Scientist: A histidine stands on one strand of our site, two places before a threonine. The target is a 2'-5' RNA ligase family protein from Haloglomus.

Target: MPAYSLNVPVPSDVARLAAGLATECLTAEPREHHTMVLKRLGEAEDYRRLIGEVRDLLEGTGPIPARVEGVDTFEAPPSGQAPVAYLDVHSPGLMAVHEACCDIVDPFGQVLEGDEYEPHVTIARGGDAGQLRGRDAGPIDWEIERIDVWDAYHENVVESISLT

Starting minibinder: GLNFNPYNFDDDDYLYLLYYFMELAKRGGPAAPEIDATLEQLQEANAREVARNRAGEDTRADREEEIRLYERLKELYDEDRR

Co-folded model of the target and the binder:
Amino acid sequence: MPAYSLNVPVPSDVARLAAGLATECLTAEPREHHTMVLKRLGEAEDYRRLIGEVRDLLEGTGPIPARVEGVDTFEAPPSGQAPVAYLDVHSPGLMAVHEACCDIVDPFGQVLEGDEYEPHVTIARGGDAGQLRGRDAGPIDWEIERIDVWDAYHENVVESISLT
Amino acid sequence: GLNFNPYNFDDDDYLYLLYYFMELAKRGGPAAPEIDATLEQLQEANAREVARNRAGEDTRADREEEIRLYERLKELYDEDRR
Repeated sequence: MPAYSLNVPVPSDVARLAAGLATECLTAEPREHHTMVLKRLGEAEDYRRLIGEVRDLLEGTGPIPARVEGVDTFEAPPSGQAPVAYLDVHSPGLMAVHEACCDIVDPFGQVLEGDEYEPHVTIARGGDAGQLRGRDAGPIDWEIERIDVWDAYHENVVESISLT
Repeated sequence: GLNFNPYNFDDDDYLYLLYYFMELAKRGGPAAPEIDATLEQLQEANAREVARNRAGEDTRADREEEIRLYERLKELYDEDRR
């Protein structure tokens, strides 16, 4: 059964920054594949209708500015290992797209969606990940030019939506 | 190998899939009782891992058990869908 989400690829310099910071931890578990989740979509009873609605939502949207602004932590994540160290990403345009997607698929209560959504790139979690809080990172500016339809269950990109 | 890191059960995809297995159990298929029991065991193993991590203790055995239970959930799901 597929478990779809909209994911934003990150540029190689952002991924390298996250990976480099993770290597400073001794006991934290590093994230190995860096991306940003935009919106969880679920199993999609009608995949083509759902993705058509997403494409319509994104029609006329150009590239979305994003900026890495530092490192912060989620001290009490919804469940699992704490803390979670992440690159804090400022992107009001991405926030607006997330909010619009919530009109298509309701926010999931277990995964920081809706009012709790914050764009971020996970670095590492658990152990000594908290040492990274407040570490200098960036600034790195880029433009989001593509959104991937990710299947979390089968771990593959199903298709992509260009913003250019 | 797996694209997401199974040692990192707090991964956003892992948490999303865990929620998804809970919803599947509510549907009441033939595997639902075993899915529910496996989810309970996974929750208990995760709670032990969190407590040990906060105490600065070795969590390897807890994470190995969580991985095993997560893989069991995937097997139960695949069997239920046949």

Colleague: All structures and binding effects here are computed estimates, untested by experiment.

Scientist: The first round mutates the binder's first helix: Asp11Glu, Tyr14Leu, Tyr16Met and Tyr20Met. The start has no reliable pose to show contacts.

Colleague: Together they are predicted to stabilize the complex greatly, becoming the working design. Glu11 hydrogen-bonds to target His120 and Thr122, while Leu14 only grazes the target. Met16 meets target Ala3, Tyr4 and Arg40; Met20 meets Met1, Ala3, Gly42 and Phe108. Flexible methionines may fit better than rigid rings.

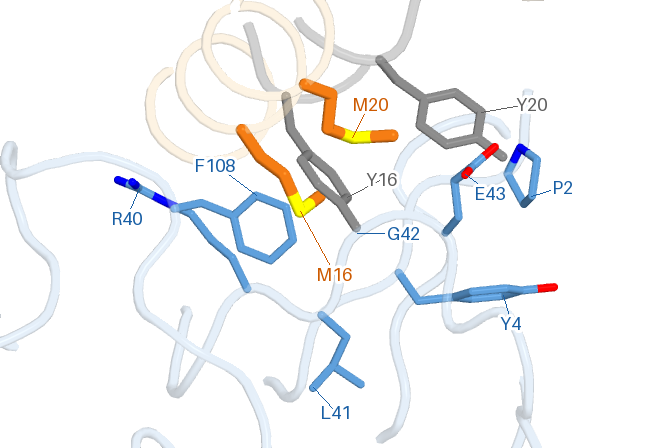
Tyr16Met and Tyr20Met near target Tyr4, Arg40 and Phe108, with old side chains gray, new ones orange and target residues blue. Dashes in these pictures mark polar contacts in a single prediction; the text goes by what most predictions agree on, which may be fewer bonds.

Scientist: Next, Tyr19Glu and Thr59Gln? Tyr19, in helix 1, rests against target Phe108 and Gly109; Thr59, in helix 3, has no lasting contact.

Colleague: That scores far below the working design, with no reliable pose. A carboxylate probably suits that nonpolar patch poorly.

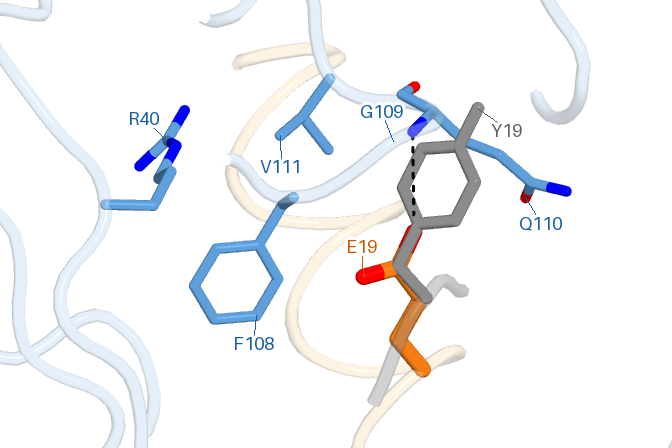
Tyr19Glu near target Phe108 and Gly109.

Scientist: Phe4Ala with Glu11Asp? Loop residue Phe4 touches target Tyr153, and Glu11 bonds to His120 and Thr122.

Colleague: It scores about level, so the working design stays. Ala4 loses contact, but Asp11 forms a salt bridge with target Arg125, perhaps compensating. Either acid seems acceptable.

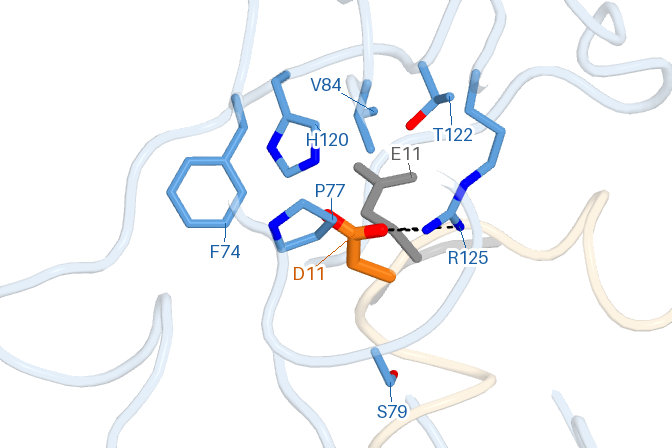
Glu11Asp near target His120, Thr122 and Arg125.

Scientist: Asp10Phe and Leu42Arg? Loop residue Asp10 pairs with target Arg31 and bonds to Thr122; Leu42, in helix 2, brushes Ser79.

Colleague: They are predicted to destabilize the complex severely, leaving no dependable pose. Phenylalanine cannot replace those polar bonds, though Arg42 may contribute.

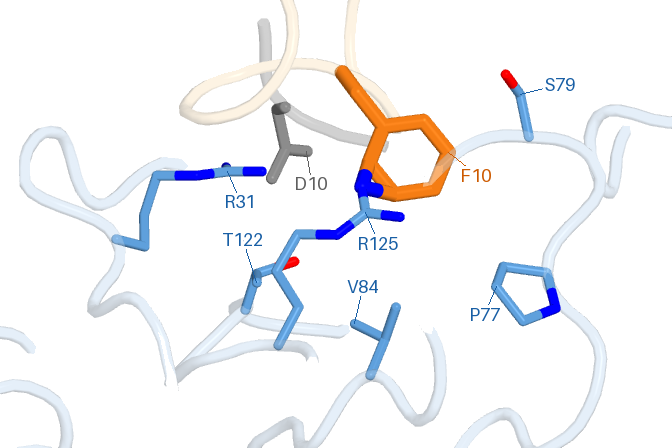
Asp10Phe near target Arg31 and Thr122.

Scientist: Met16Leu, Leu17Lys and Arg54Glu? In helix 1, Met16 contacts target Ala3, Tyr4 and Arg40, and Leu17 contacts Met1. Helix 2's Arg54 skims Glu75 and Ala76.

Colleague: This scores far below, and the binder shifts. Leu16 trades target Tyr4 and Arg40 for Phe108 and Ala152, Lys17 pairs with Glu155, and Glu54 loses contact. The new salt bridge apparently cannot offset the disturbed packing.

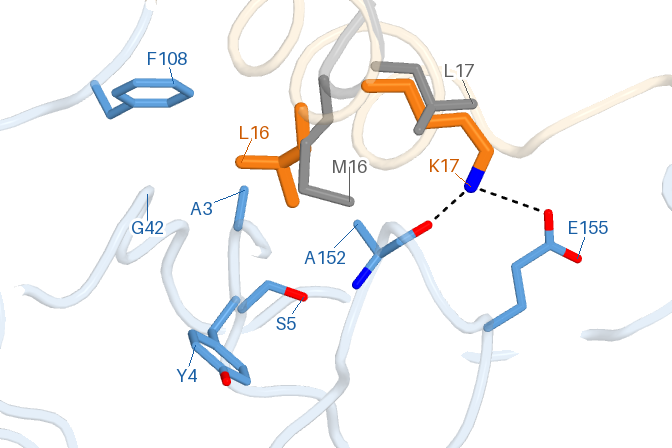
Met16Leu and Leu17Lys near target Ala3, Phe108 and Glu155, with the old binder laid onto the new pose.

Scientist: Phe4Met, Leu18Ile and Val50Phe? Phe4 touches target Tyr153; helix 1's Leu18 grazes Pro78 and Ser79; helix 2's Val50 grazes Ala82.

Colleague: It scores below the working design, in a shifted pose. Met4 and Ile18 lose contact, and Phe50 only brushes target Pro77 and Gly80. Its extra bulk seems to buy little.

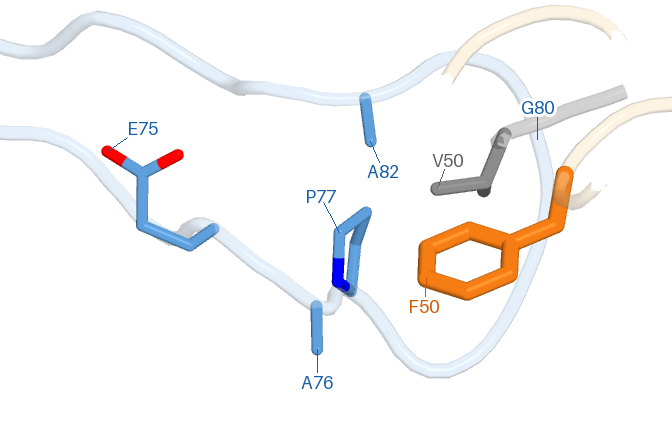
Val50Phe near target Pro77, Gly80 and Ala82.

Scientist: Tyr7Asp and Phe9Tyr, in the opening loop? Tyr7 lies against target Gly80 and Gln81, Phe9 against Ala152 and Tyr153. Both backbones bond to Arg125.

Colleague: They are predicted to destabilize the complex sharply. Tyr9 gains hydrogen bonds to target Ala152 and Glu155, and Asp7 to Gln81. But Asp7 sits near target Glu29, suggesting charge repulsion.

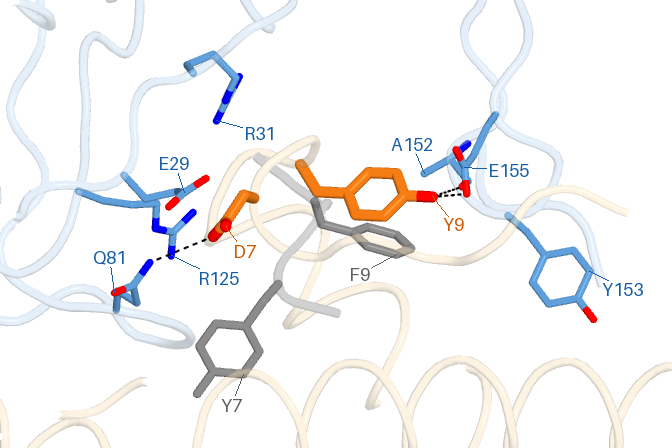
Phe9Tyr and Tyr7Asp near target Glu29, Gln81 and Glu155.

Scientist: Glu11Lys, Glu49Arg and Arg81Thr? Glu11 bonds to target His120 and Thr122, helix 2's Glu49 skims Gly80 and Gln81, and helix 3's Arg81 pairs with Glu43.

Colleague: That scores far below, without a credible pose. Lysine near target Arg125 and the lost salt bridge are both plausible causes.

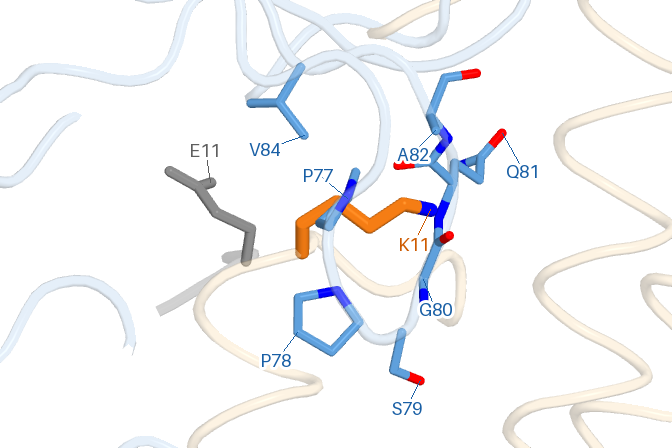
Glu11Lys, laid onto the earlier pose, near target Pro77, Ser79 and Val84.

Scientist: Asn46Gln and Glu66Tyr? Asn46, in helix 2, touches target Ser79 and bonds to Gly80's backbone; Glu66, in helix 3, grazes Gly80.

Colleague: The pair scores below the working design. Both new residues bond to that target loop's backbone, but binder Tyr7 and Phe9 lose packing, which may outweigh the gain.

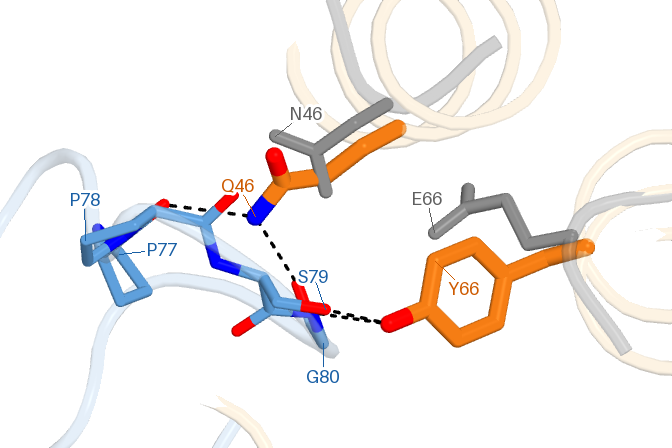
Asn46Gln and Glu66Tyr near target Pro77, Ser79 and Gly80.

Scientist: Asn8His, Asp12Ile, Arg54Lys and Asp78Ser? Loop residue Asn8 makes a backbone bond with target Arg31. Helix 1's Asp12 touches Val37, pairs with Arg40 and bonds to His120. Arg54 skims Glu75 and Ala76; helix 3's Asp78 skims Met1.

Colleague: The set is predicted to destabilize the complex greatly, and no convincing pose remains. Isoleucine may leave target Arg40 without a polar partner.

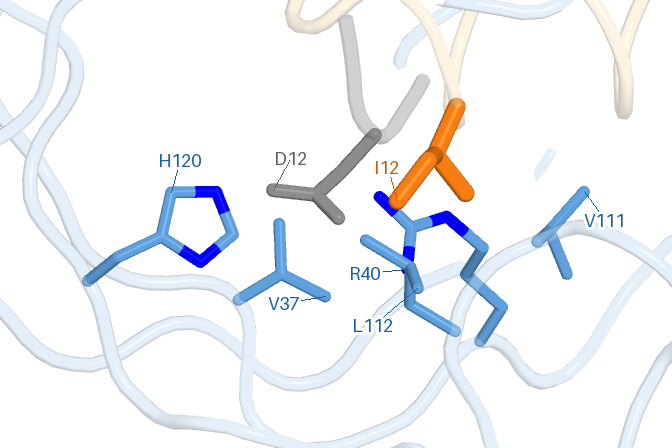
Asp12Ile near target Val37, Arg40 and His120.

Scientist: Asp12Ser, Leu14Ala, Glu49Leu and Tyr77Ala? Asp12 pairs with target Arg40, Leu14 and Glu49 brush the loop around Gly80, and helix 3's Tyr77 contacts Met1 and Glu43.

Colleague: It scores below, and the pose moves. Ser12 still bonds to target Arg40 and Leu49 meets Gln81, but the alanines hardly touch anything. Losing Tyr77's ring and hydrogen bond may matter.

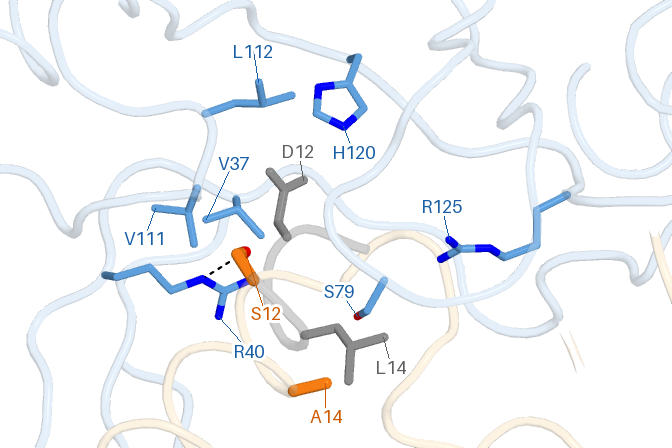
Asp12Ser and Leu14Ala near target Arg40, Ser79 and Val111.

Scientist: Asp12His, Thr59Gln and Arg63Phe? Asp12 has its Arg40 salt bridge, Thr59 has no lasting partner, and helix 3's Arg63 pairs with target Glu29.

Colleague: These are predicted to stabilize the complex greatly and become the working design. His12 bonds to target Arg40 while nestling against Val37 and Leu112. Gln59 reaches the backbones of Ala82 and Gly127, and Phe63 covers Gly80 and Gln81. Packing and backbone bonds seem to repay two lost salt bridges. Gln59's presence here also points toward Tyr19Glu as the earlier problem.

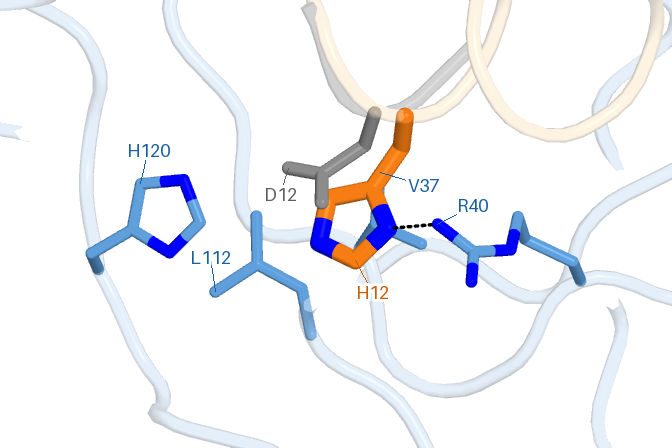
Asp12His near target Val37, Arg40 and Leu112.

Scientist: Asn3Met, Asp10Tyr, Phe63Gln and Lys74Phe? Loop residue Asn3 grazes target Tyr153 and Glu155, and Asp10 now only grazes Arg31, Val37 and Arg125. Phe63 covers Gly80 and Gln81; helix 3's Lys74 contacts Met1 and Tyr153.

Colleague: That scores far below, with no reliable pose. A ring at binder position 10 again accompanies a large drop, though never alone.

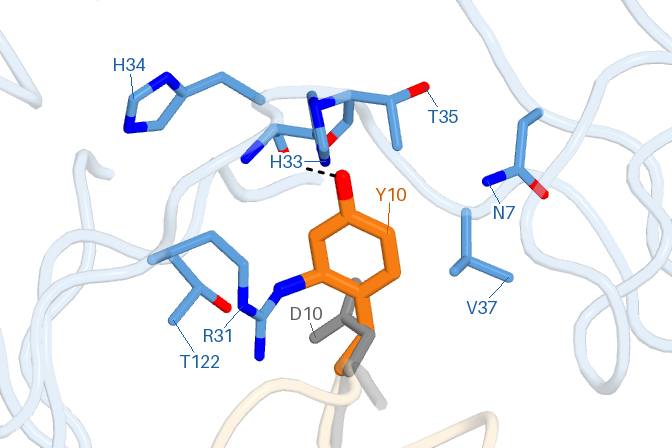
Asp10Tyr near target Arg31, Val37 and Thr122.

Scientist: Leu17Tyr and Glu23Arg, both in helix 1? Leu17 now touches target Tyr153; Glu23 has no lasting contact.

Colleague: They are predicted to destabilize the complex severely, leaving the pose uncertain. The contacts don't explain why.

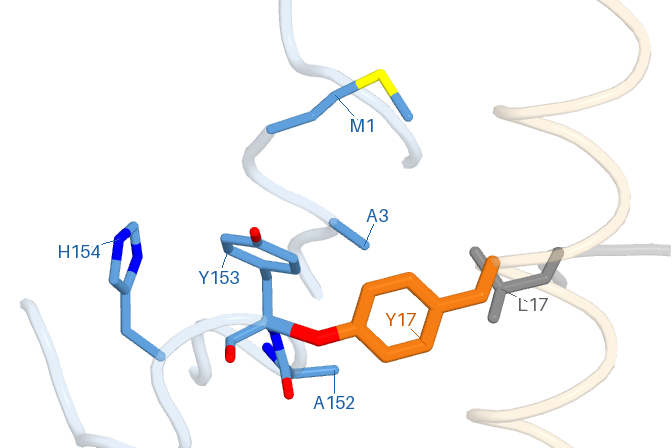
Leu17Tyr near target Met1, Ala3 and Tyr153.

Scientist: Leu18Gln, Phe63Tyr and Lys74Arg? Leu18 skims target Pro78 and Ser79, Phe63 covers Gly80 and Gln81, and Lys74 contacts Met1 and Tyr153.

Colleague: It scores far below the working design. Gln18 bonds to target Ser79, Tyr63 keeps its partners, and Arg74 retains only Tyr153. Such modest changes leave the drop unexplained.

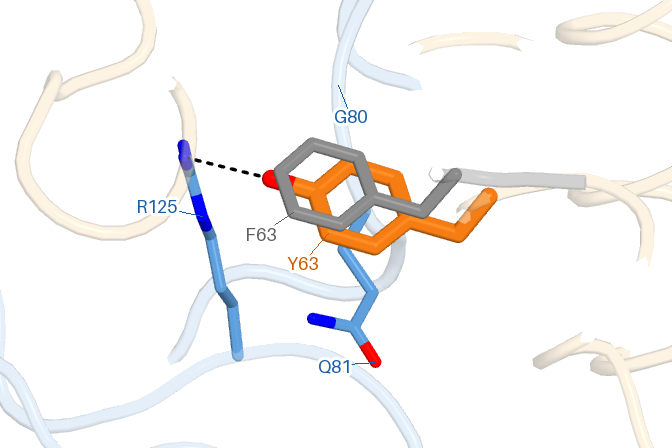
Phe63Tyr near target Gly80, Gln81 and Arg125.

Scientist: Asp13Glu with Leu17Tyr? Asp13, in helix 1, touches target Ala152, and Leu17 touches Tyr153.

Colleague: This scores above the working design and replaces it. The longer Glu13 reaches a hydrogen bond with target Trp150. Tyr17 lies against Met1 and Ala3, bonding to Met1's backbone. So its earlier showing may reflect Glu23Arg, or a need for Glu13.

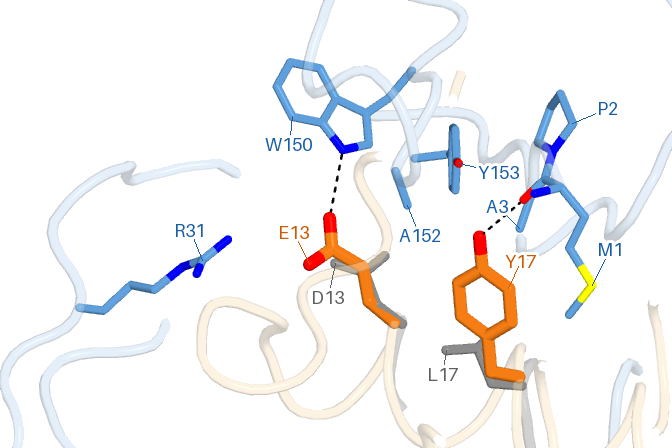
Leu17Tyr and Asp13Glu near target Met1, Ala3 and Trp150.

Scientist: Met16Gln, Tyr17Glu, Phe21Leu and Glu49Leu? Met16 spans target Ala3, Tyr4, Arg40, Gly42 and Phe108. Tyr17 and helix 1's Phe21 touch Met1, and Glu49 bonds to Gln81's backbone.

Colleague: They are predicted to destabilize the complex greatly, with no trustworthy pose. Polar replacements probably strip helix 1 of its hydrophobic packing.

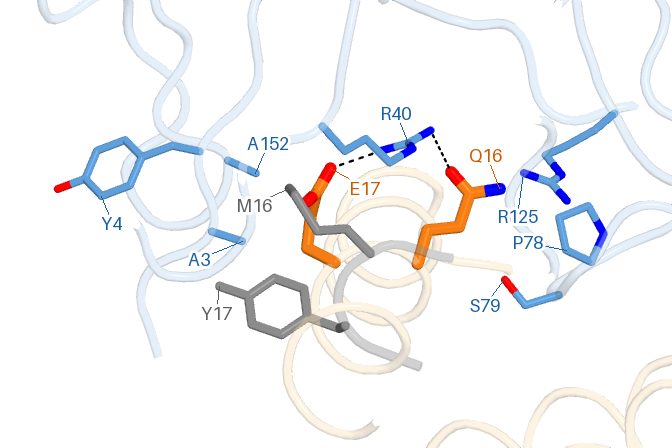
Met16Gln and Tyr17Glu near target Ala3, Tyr4 and Arg40.

Scientist: Phe21Tyr, Val50Thr and Asn53Asp? Phe21 touches target Met1, Val50 now touches Ala76, and helix 2's Asn53 bonds to the backbones of Ala82 and Gly127.

Colleague: That scores far below. Tyr21 and Thr50 keep their partners, but Asp53 loses both bonds and sits near target Glu75. Repulsion and the missing amide donor are likely causes.

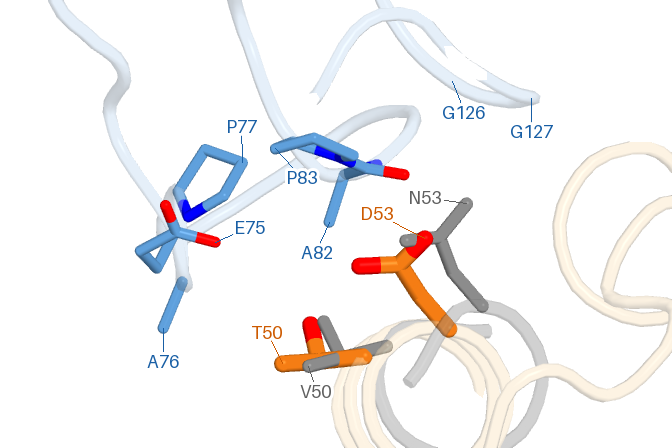
Asn53Asp and Val50Thr near target Glu75, Ala76 and Ala82.

Scientist: Which design comes out best overall?

Colleague: The one carrying Asp11Glu, Asp12His, Asp13Glu, Tyr14Leu, Tyr16Met, Leu17Tyr, Tyr20Met, Thr59Gln and Arg63Phe. It scores far above the start, with a confidently predicted interface.

Final sequence: GLNFNPYNFDEHELLMYLYMFMELAKRGGPAAPEIDATLEQLQEANAREVARNRAGEDQRADFEEEIRLYERLKELYDEDRR

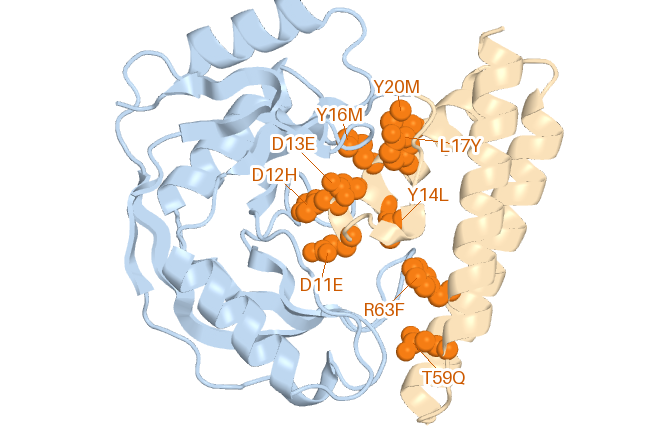
The final complex, with the target pale blue, the binder pale orange and side chains changed from the start as orange spheres.

Scientist: What does this target want from a binder?

Colleague: Mutations came in groups, so individual preferences are inferences. The predictions favor hydrophobic and aromatic side chains at binder positions 16, 17, 19, 20 and 21, covering target Met1, Ala3 and Phe108. They favor acids at 10 and 11, facing target Arg31 and the His120 and Thr122 strand, histidine at 12 beside Arg40, and glutamate at 13 reaching Trp150.

Along the target's loops, they favor amides at binder positions 46, 53 and 59 for backbone bonds, and phenylalanine at 63. Binder Tyr77 and Arg81 hold target Glu43. They disfavor rings at binder position 10, lysine at 11, charges on helix 1's hydrophobic face, and acids beside target Glu29 or Glu75.